Mutating a minibinder against an Mth938-like protein

The target is a bacterial Mth938-like domain-containing protein.

Target sequence: MKAKPPETPPGPVEAYDFGHITIHRRTYTSDVLVFPDGQVQSNWWRLEGHRLGLEDLADLLSRRPETIVVGTGSAGCMQLDPELPRRLAEMNVKIIAEPTAVAVATFNREFRTGRTGAAFHLTC

Starting binder, 72 residues: SEREEIERDFFAFLRRIFRRYGSKMSEEKFEERMADQLDSMFEENAEYFTEAEREELMRELLRAIEELYRQQ

All structures here are modeled, so every effect on binding is a prediction rather than a measurement.

1. In the binder's first helix, I17 rests against W45, a tryptophan in a target loop. Is I17→N predicted to make the binder less effective? Yes, less effective. N17 still meets W45, and the binder's F30 now touches it too. A small polar amide may cover the ring less well than isoleucine in these surroundings, though the contacts alone do not explain the loss. The starting design remains the reference, the best design so far.

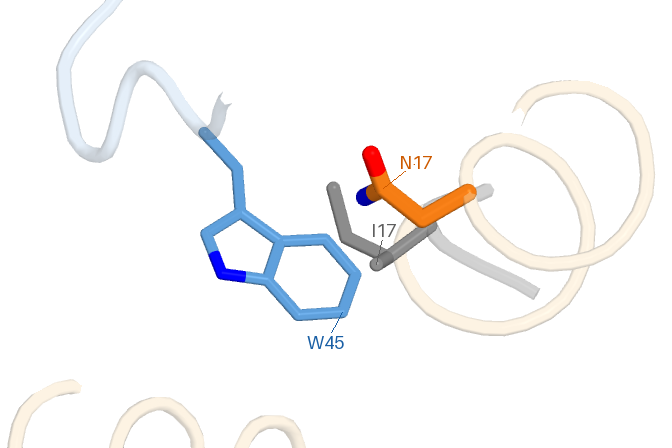
I17→N beside target W45, with the old side chain in gray, the new one in orange and target residues in blue. Dashes in these pictures mark polar contacts in a single prediction; a bond that most other predictions lack is treated as absent in the text.

2. E66, in the binder's third helix, has no lasting contact with the target. If E66→R were adopted, would it be worth keeping? Not especially; predicted binding barely changes. R66 is no more engaged, and the binder's R20 stops leaning on target E55. The charge reversal is probably too far from the interface to matter, and it is not kept.

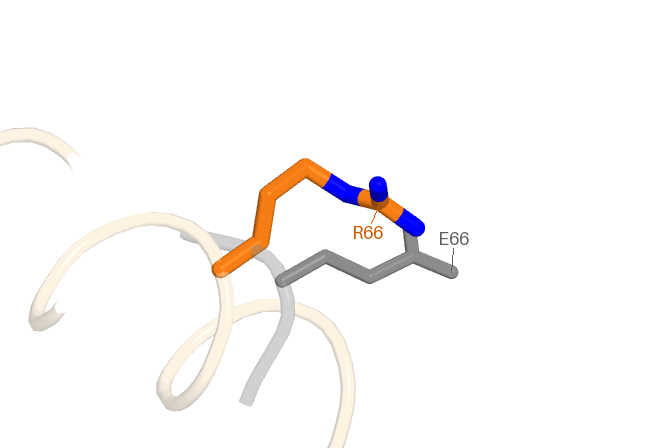
E66→R, with no target residue near enough to be drawn.

3. M34, in the binder's second helix, also lies against target W45. Does predicted binding get worse or better with M34→F? Worse, most likely. F34 still touches W45, and the binder's M41 settles against target N43. Aromatic rings often pair well, but a rigid, bulky ring may fit this spot less comfortably than flexible methionine. M34 stays.

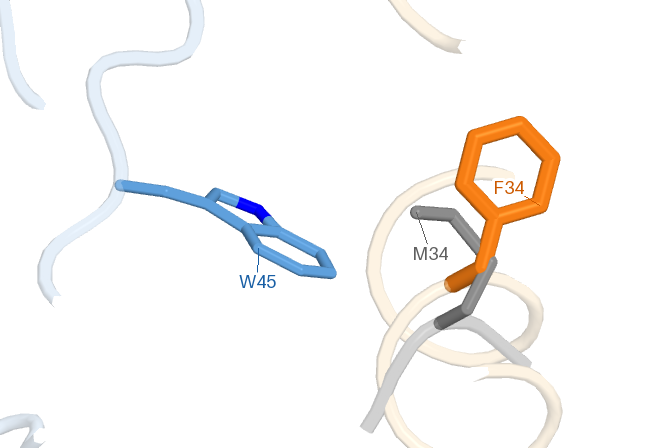
M34→F next to target W45.

4. The binder's loop residue K24 touches target L47 and E55, forming a salt bridge with the latter. Q37, in the second helix, hydrogen-bonds to target N43 and W45 and rests on W45. Are K24→Y and Q37→V together likely to strengthen binding? No, they are predicted to weaken it greatly. The model finds no reliable placement for the binder, so there are no new contacts to read. Losing a charge pair and a hydrogen-bonding side chain is a plausible cause, but the blame cannot be divided. Both mutations are dropped.

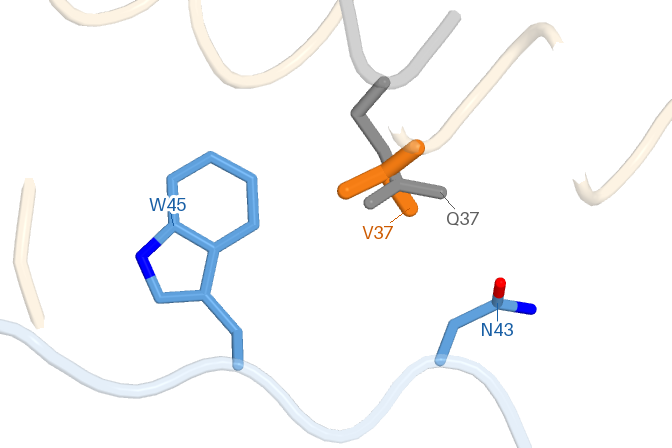
Q37→V with target N43 and W45.

5. R16, in the binder's first helix, only grazes target Q41 and D59, while E44, in the second, has no steady partner. What is the predicted effect of R16→Y with E44→H? Neutral. Y16 hydrogen-bonds to target D59 and H44 to target T29, and the binder's F30 reaches W45. However, the binder's R20 and Q37 lose their packing against E55 and W45, respectively. Gains and losses may cancel, and the reference stands.

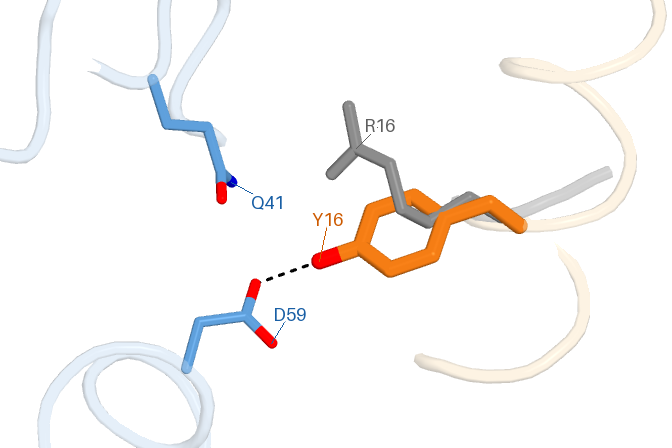
R16→Y near target Q41 and D59.

6. The reference still has M34 against target W45. Is M34→T worth pursuing? Not for binding, which is predicted to be about unchanged. T34 hardly reaches W45. The binder's R16 gains contact with target Q41 and hydrogen bonds to the backbone of S42 and N43, while its Y21 and R33 lose some of their hold on W45 and R46. Taken with trial 3, this suggests that position 34 tolerates a smaller side chain better than a bulkier one. The mutation is not kept.

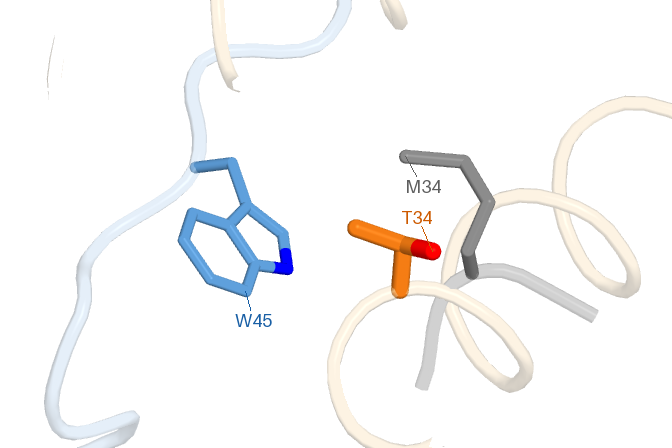
M34→T beside target W45.

7. R20, in the binder's first helix, lies against E55 and forms a salt bridge with D59, both on a target helix. M41, in the binder's second helix, just brushes target N43. Are R20→Q and M41→Y together predicted to make the binder less effective? Yes. Q20 only skims target E55, D56 and D59. Y41 hydrogen-bonds to N43 and the binder's R16 meets Q41, but its Q37 loses the hydrogen bond to W45. Removing a positive charge from beside an acidic patch is a likely cost, although this trial does not separate the mutations. Neither is kept.

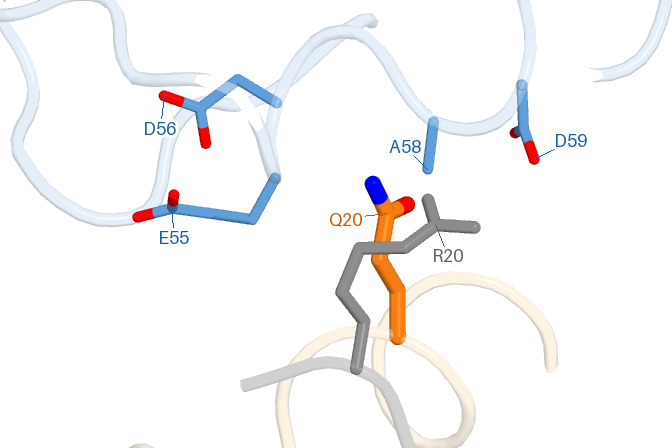
R20→Q facing target E55, D56, A58 and D59.

8. Y21, in the binder's first helix, sits against target W45, R46 and L47 and hydrogen-bonds to D56 and the W45 backbone. R33, in the second helix, lies on W45 and hydrogen-bonds to the backbone of R46 and L47. Would Y21→F with R33→Q be worth keeping? No, predicted binding declines sharply. F21 touches W45, L47 and E55, and Q33 touches W45, but the hydrogen bonds at these positions vanish, as does the one from the binder's Q37 to W45. Contact alone seems a poor substitute for polar anchoring. The pair is discarded.

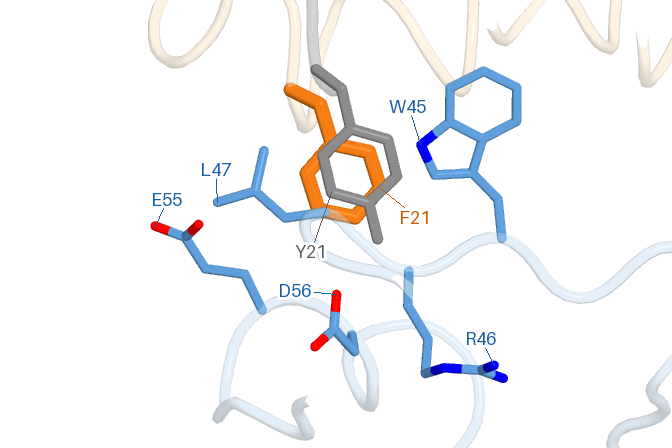
Y21→F among target W45, R46, L47, E55 and D56.

9. The binder's R33 holds the target's loop backbone at R46 and L47, and both it and M34 press on W45. Does modeled binding get worse or better with R33→L and M34→V? Much worse, most likely. No dependable bound arrangement emerges. Leucine's side chain cannot donate hydrogen bonds, and trial 6 shows that a small residue can be tolerated at 34, so suspicion falls on position 33, without proof. The reference is unchanged.

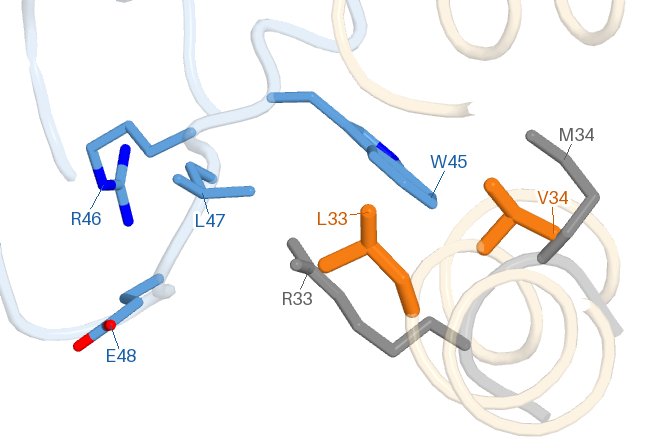
R33→L and M34→V, laid onto the earlier design's pose, with target W45, R46, L47 and E48.

10. The binder's Y21 combines ring packing with hydrogen bonds to target D56 and the W45 backbone. Is Y21→F alone likely to strengthen binding? No, it probably weakens it. F21 keeps contact with W45, R46 and L47 and adds E55, but the hydrogen bonds are gone. Phenylalanine differs only in lacking the hydroxyl, so that group appears to matter. The drop is smaller than in trial 8, suggesting that R33→Q added harm there. Y21 stays.

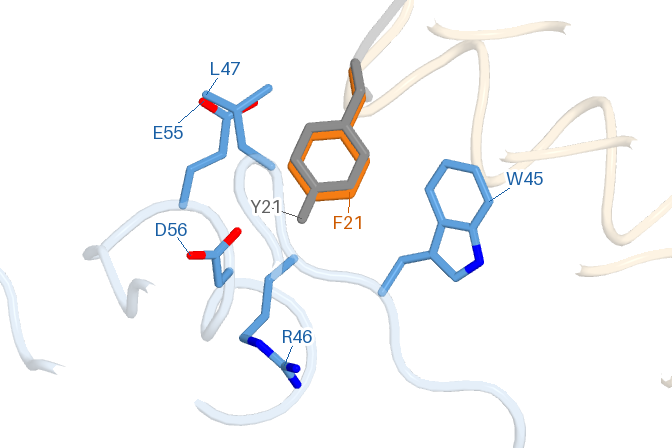
Y21→F with target W45, R46, L47, E55 and D56.

11. The binder's R33 stretches across target W45 to bond with the backbone of R46 and L47. What is the predicted effect of R33→G by itself? Strongly negative. G33 scarcely meets W45, the backbone bonds disappear, and the binder's Q37 loses its hydrogen bond to W45. Glycine may also loosen the helix. Since variants with glutamine and leucine here fare badly too, arginine's long reach and hydrogen-bond donors are probably what this loop needs. R33 stays.

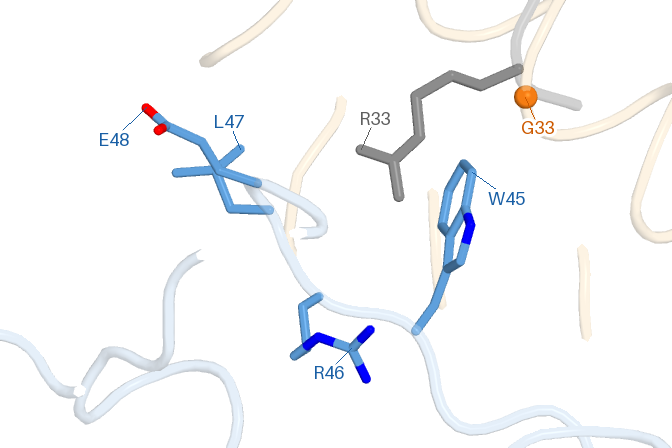
R33→G near target W45, R46, L47 and E48.

12. In the binder's first helix, L14 makes no steady target contact, while I17 rests on target W45. Is L14→M with I17→N worth pursuing? Yes, it is predicted to bind better. M14 stays clear of the target, N17 touches W45, and the binder's F30 joins it as Q37 stops packing there. I17→N alone loses ground in trial 1 with similar contacts, so L14→M makes the difference in this pairing. The contacts do not show why; a change in the binder's internal packing is one possibility. This variant becomes the reference.

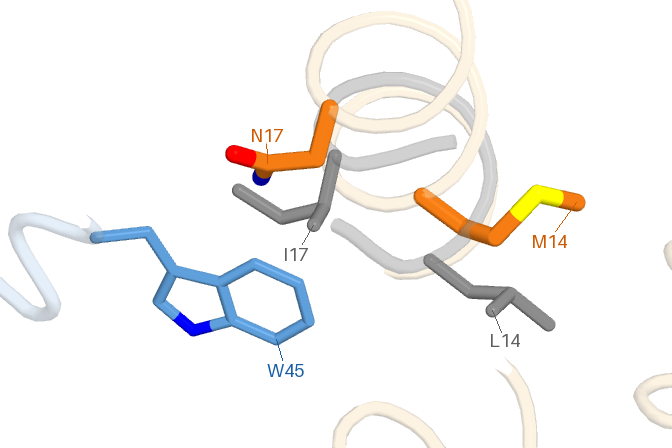
I17→N and L14→M, with target W45.

13. In the new reference, the binder's R20 forms a salt bridge with target D59. Is R20→W predicted to make the binder less effective? Yes, far less effective. W20 lies against target E55, the salt bridge is lost, and the binder adopts a different pose. A large neutral ring is probably a poor match for this acidic helix. R20 is retained.

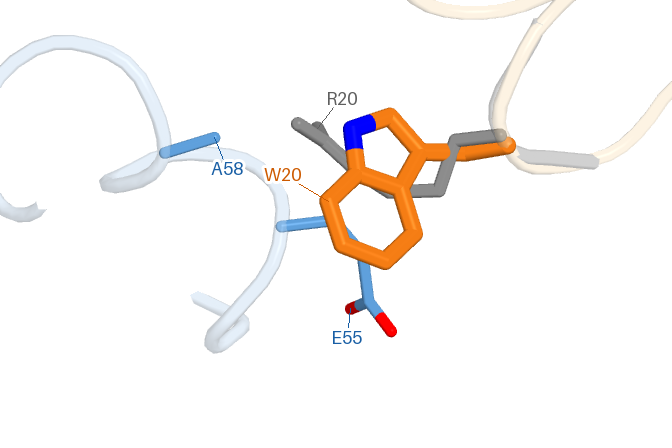
R20→W, with the old binder laid onto the new pose, near target E55 and A58.

14. The binder's Q37 now hydrogen-bonds to target N43 and W45 and rests against N43. If Q37→S were adopted, would it be worth keeping? Yes, predicted binding improves. S37 keeps a hydrogen bond to W45, stays against N43 and bonds to it through its own backbone. The binder's E44 also gains a hydrogen bond to target S42. A shorter side chain that remains polar, unlike the valine of trial 4, may let the second helix sit closer. Q37→S joins L14→M and I17→N in the reference.

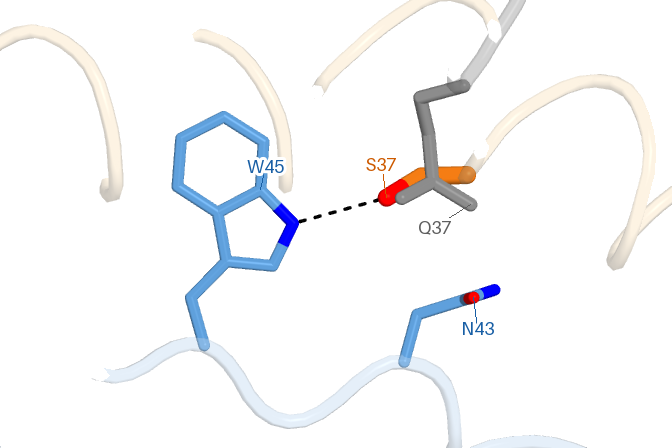
Q37→S with target N43 and W45.

15. In this reference, the binder's R20 leans on target E55 and pairs with D59. Does predicted binding get worse or better with R20→Y? Much worse, most likely. The model cannot place the binder with confidence. Tyrosine can hydrogen-bond, but like glutamine and tryptophan it has no positive charge, which points to charge as the need here. The mutation is dropped.

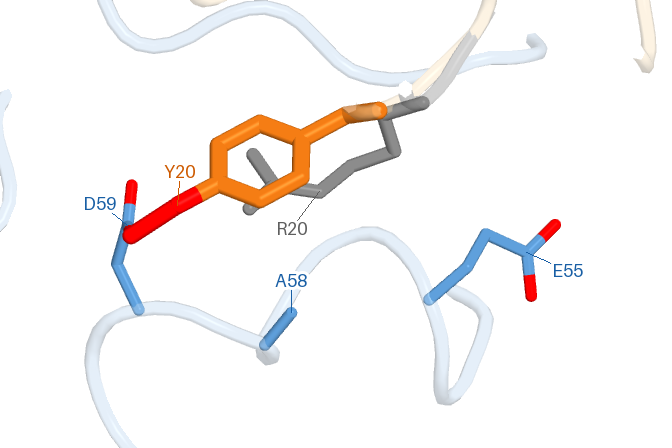
R20→Y facing target E55, A58 and D59.

16. In the binder's first helix, R16 lightly touches target Q41 and D59, and N17 rests on W45. Are R16→M and N17→E together likely to strengthen binding? No, they probably weaken it severely, and no trustworthy pose is found. The pair removes a positive charge and adds a negative one near the target's acidic patch. Trial 5 tolerates a neutral residue at 16, so E17 is the stronger suspect, though it is not tested alone. Neither is kept.

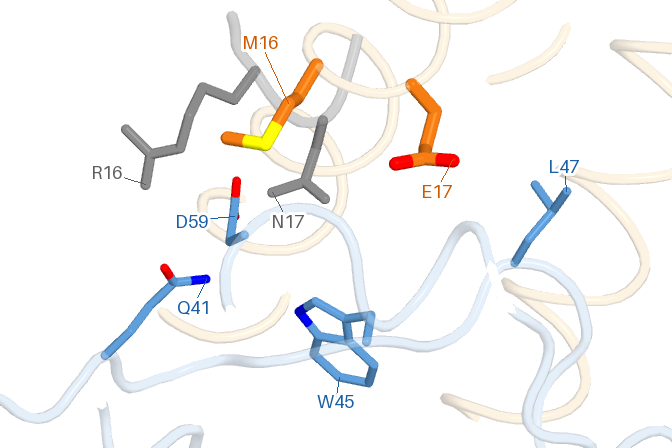
R16→M and N17→E with target Q41, W45, L47 and D59.

17. F13, in the binder's first helix, packs against target N43 and W45. What is the predicted effect of F13→L? Positive. L13 only brushes target Q41, S42 and N43. Meanwhile, the binder's E43 touches and hydrogen-bonds to target T29, and its E44 meets target Y28. Removing the ring may let the binder settle so that the end of its second helix engages more of the target. The mutation is kept.

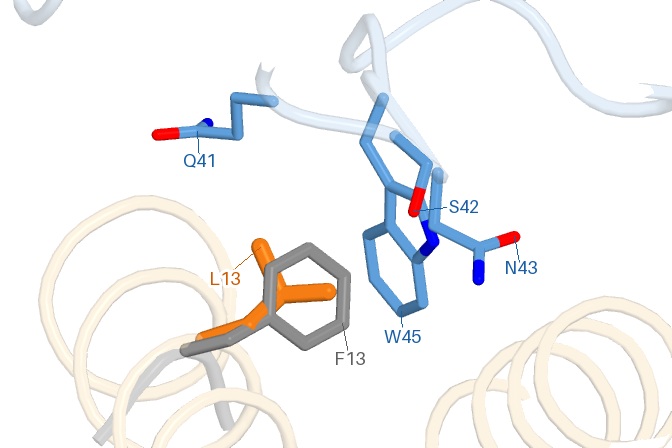
F13→L near target Q41, S42, N43 and W45.

The best design overall carries F13→L, L14→M, I17→N and Q37→S. It is predicted to bind far better than the starting design, with a confidently modeled interface.

Final binder: SEREEIERDFFALMRRNFRRYGSKMSEEKFEERMADSLDSMFEENAEYFTEAEREELMRELLRAIEELYRQQ

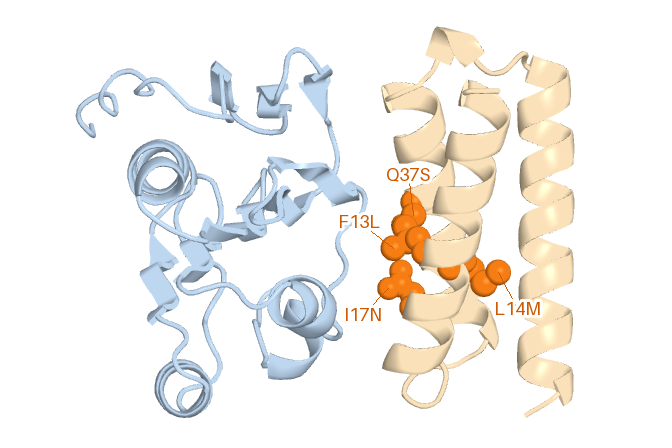
The whole final complex, with the target in pale blue, the binder in pale orange and the side chains that differ from the start as orange spheres.

The predictions favor a binder that surrounds target W45, here with N17, Y21, F30, R33, M34 and S37. Binder position 33 wants arginine to reach the backbone of target R46 and L47, and position 21 wants tyrosine, with its hydroxyl available to target D56. Position 37 does best with small, polar serine beside target N43 and W45, and position 13 prefers leucine to phenylalanine. Asparagine at 17 is favored only in company with methionine at 14.

The target's acidic helix favors positive partners, most clearly arginine at binder position 20, which pairs with D59. In the final model, the binder's R16 also pairs with D59 and its K24 with E55. At the other edge, the binder's E43, E44 and N45 add hydrogen bonds around target R26, T29, S30 and S42, though their individual worth is not established.

The predictions argue against neutral residues at binder position 20, especially aromatic ones, against replacing R33 or removing the Y21 hydroxyl, and against a bulky ring at 34. On evidence from paired mutations only, they also discourage glutamate at 17, and tyrosine at 24 combined with valine at 37.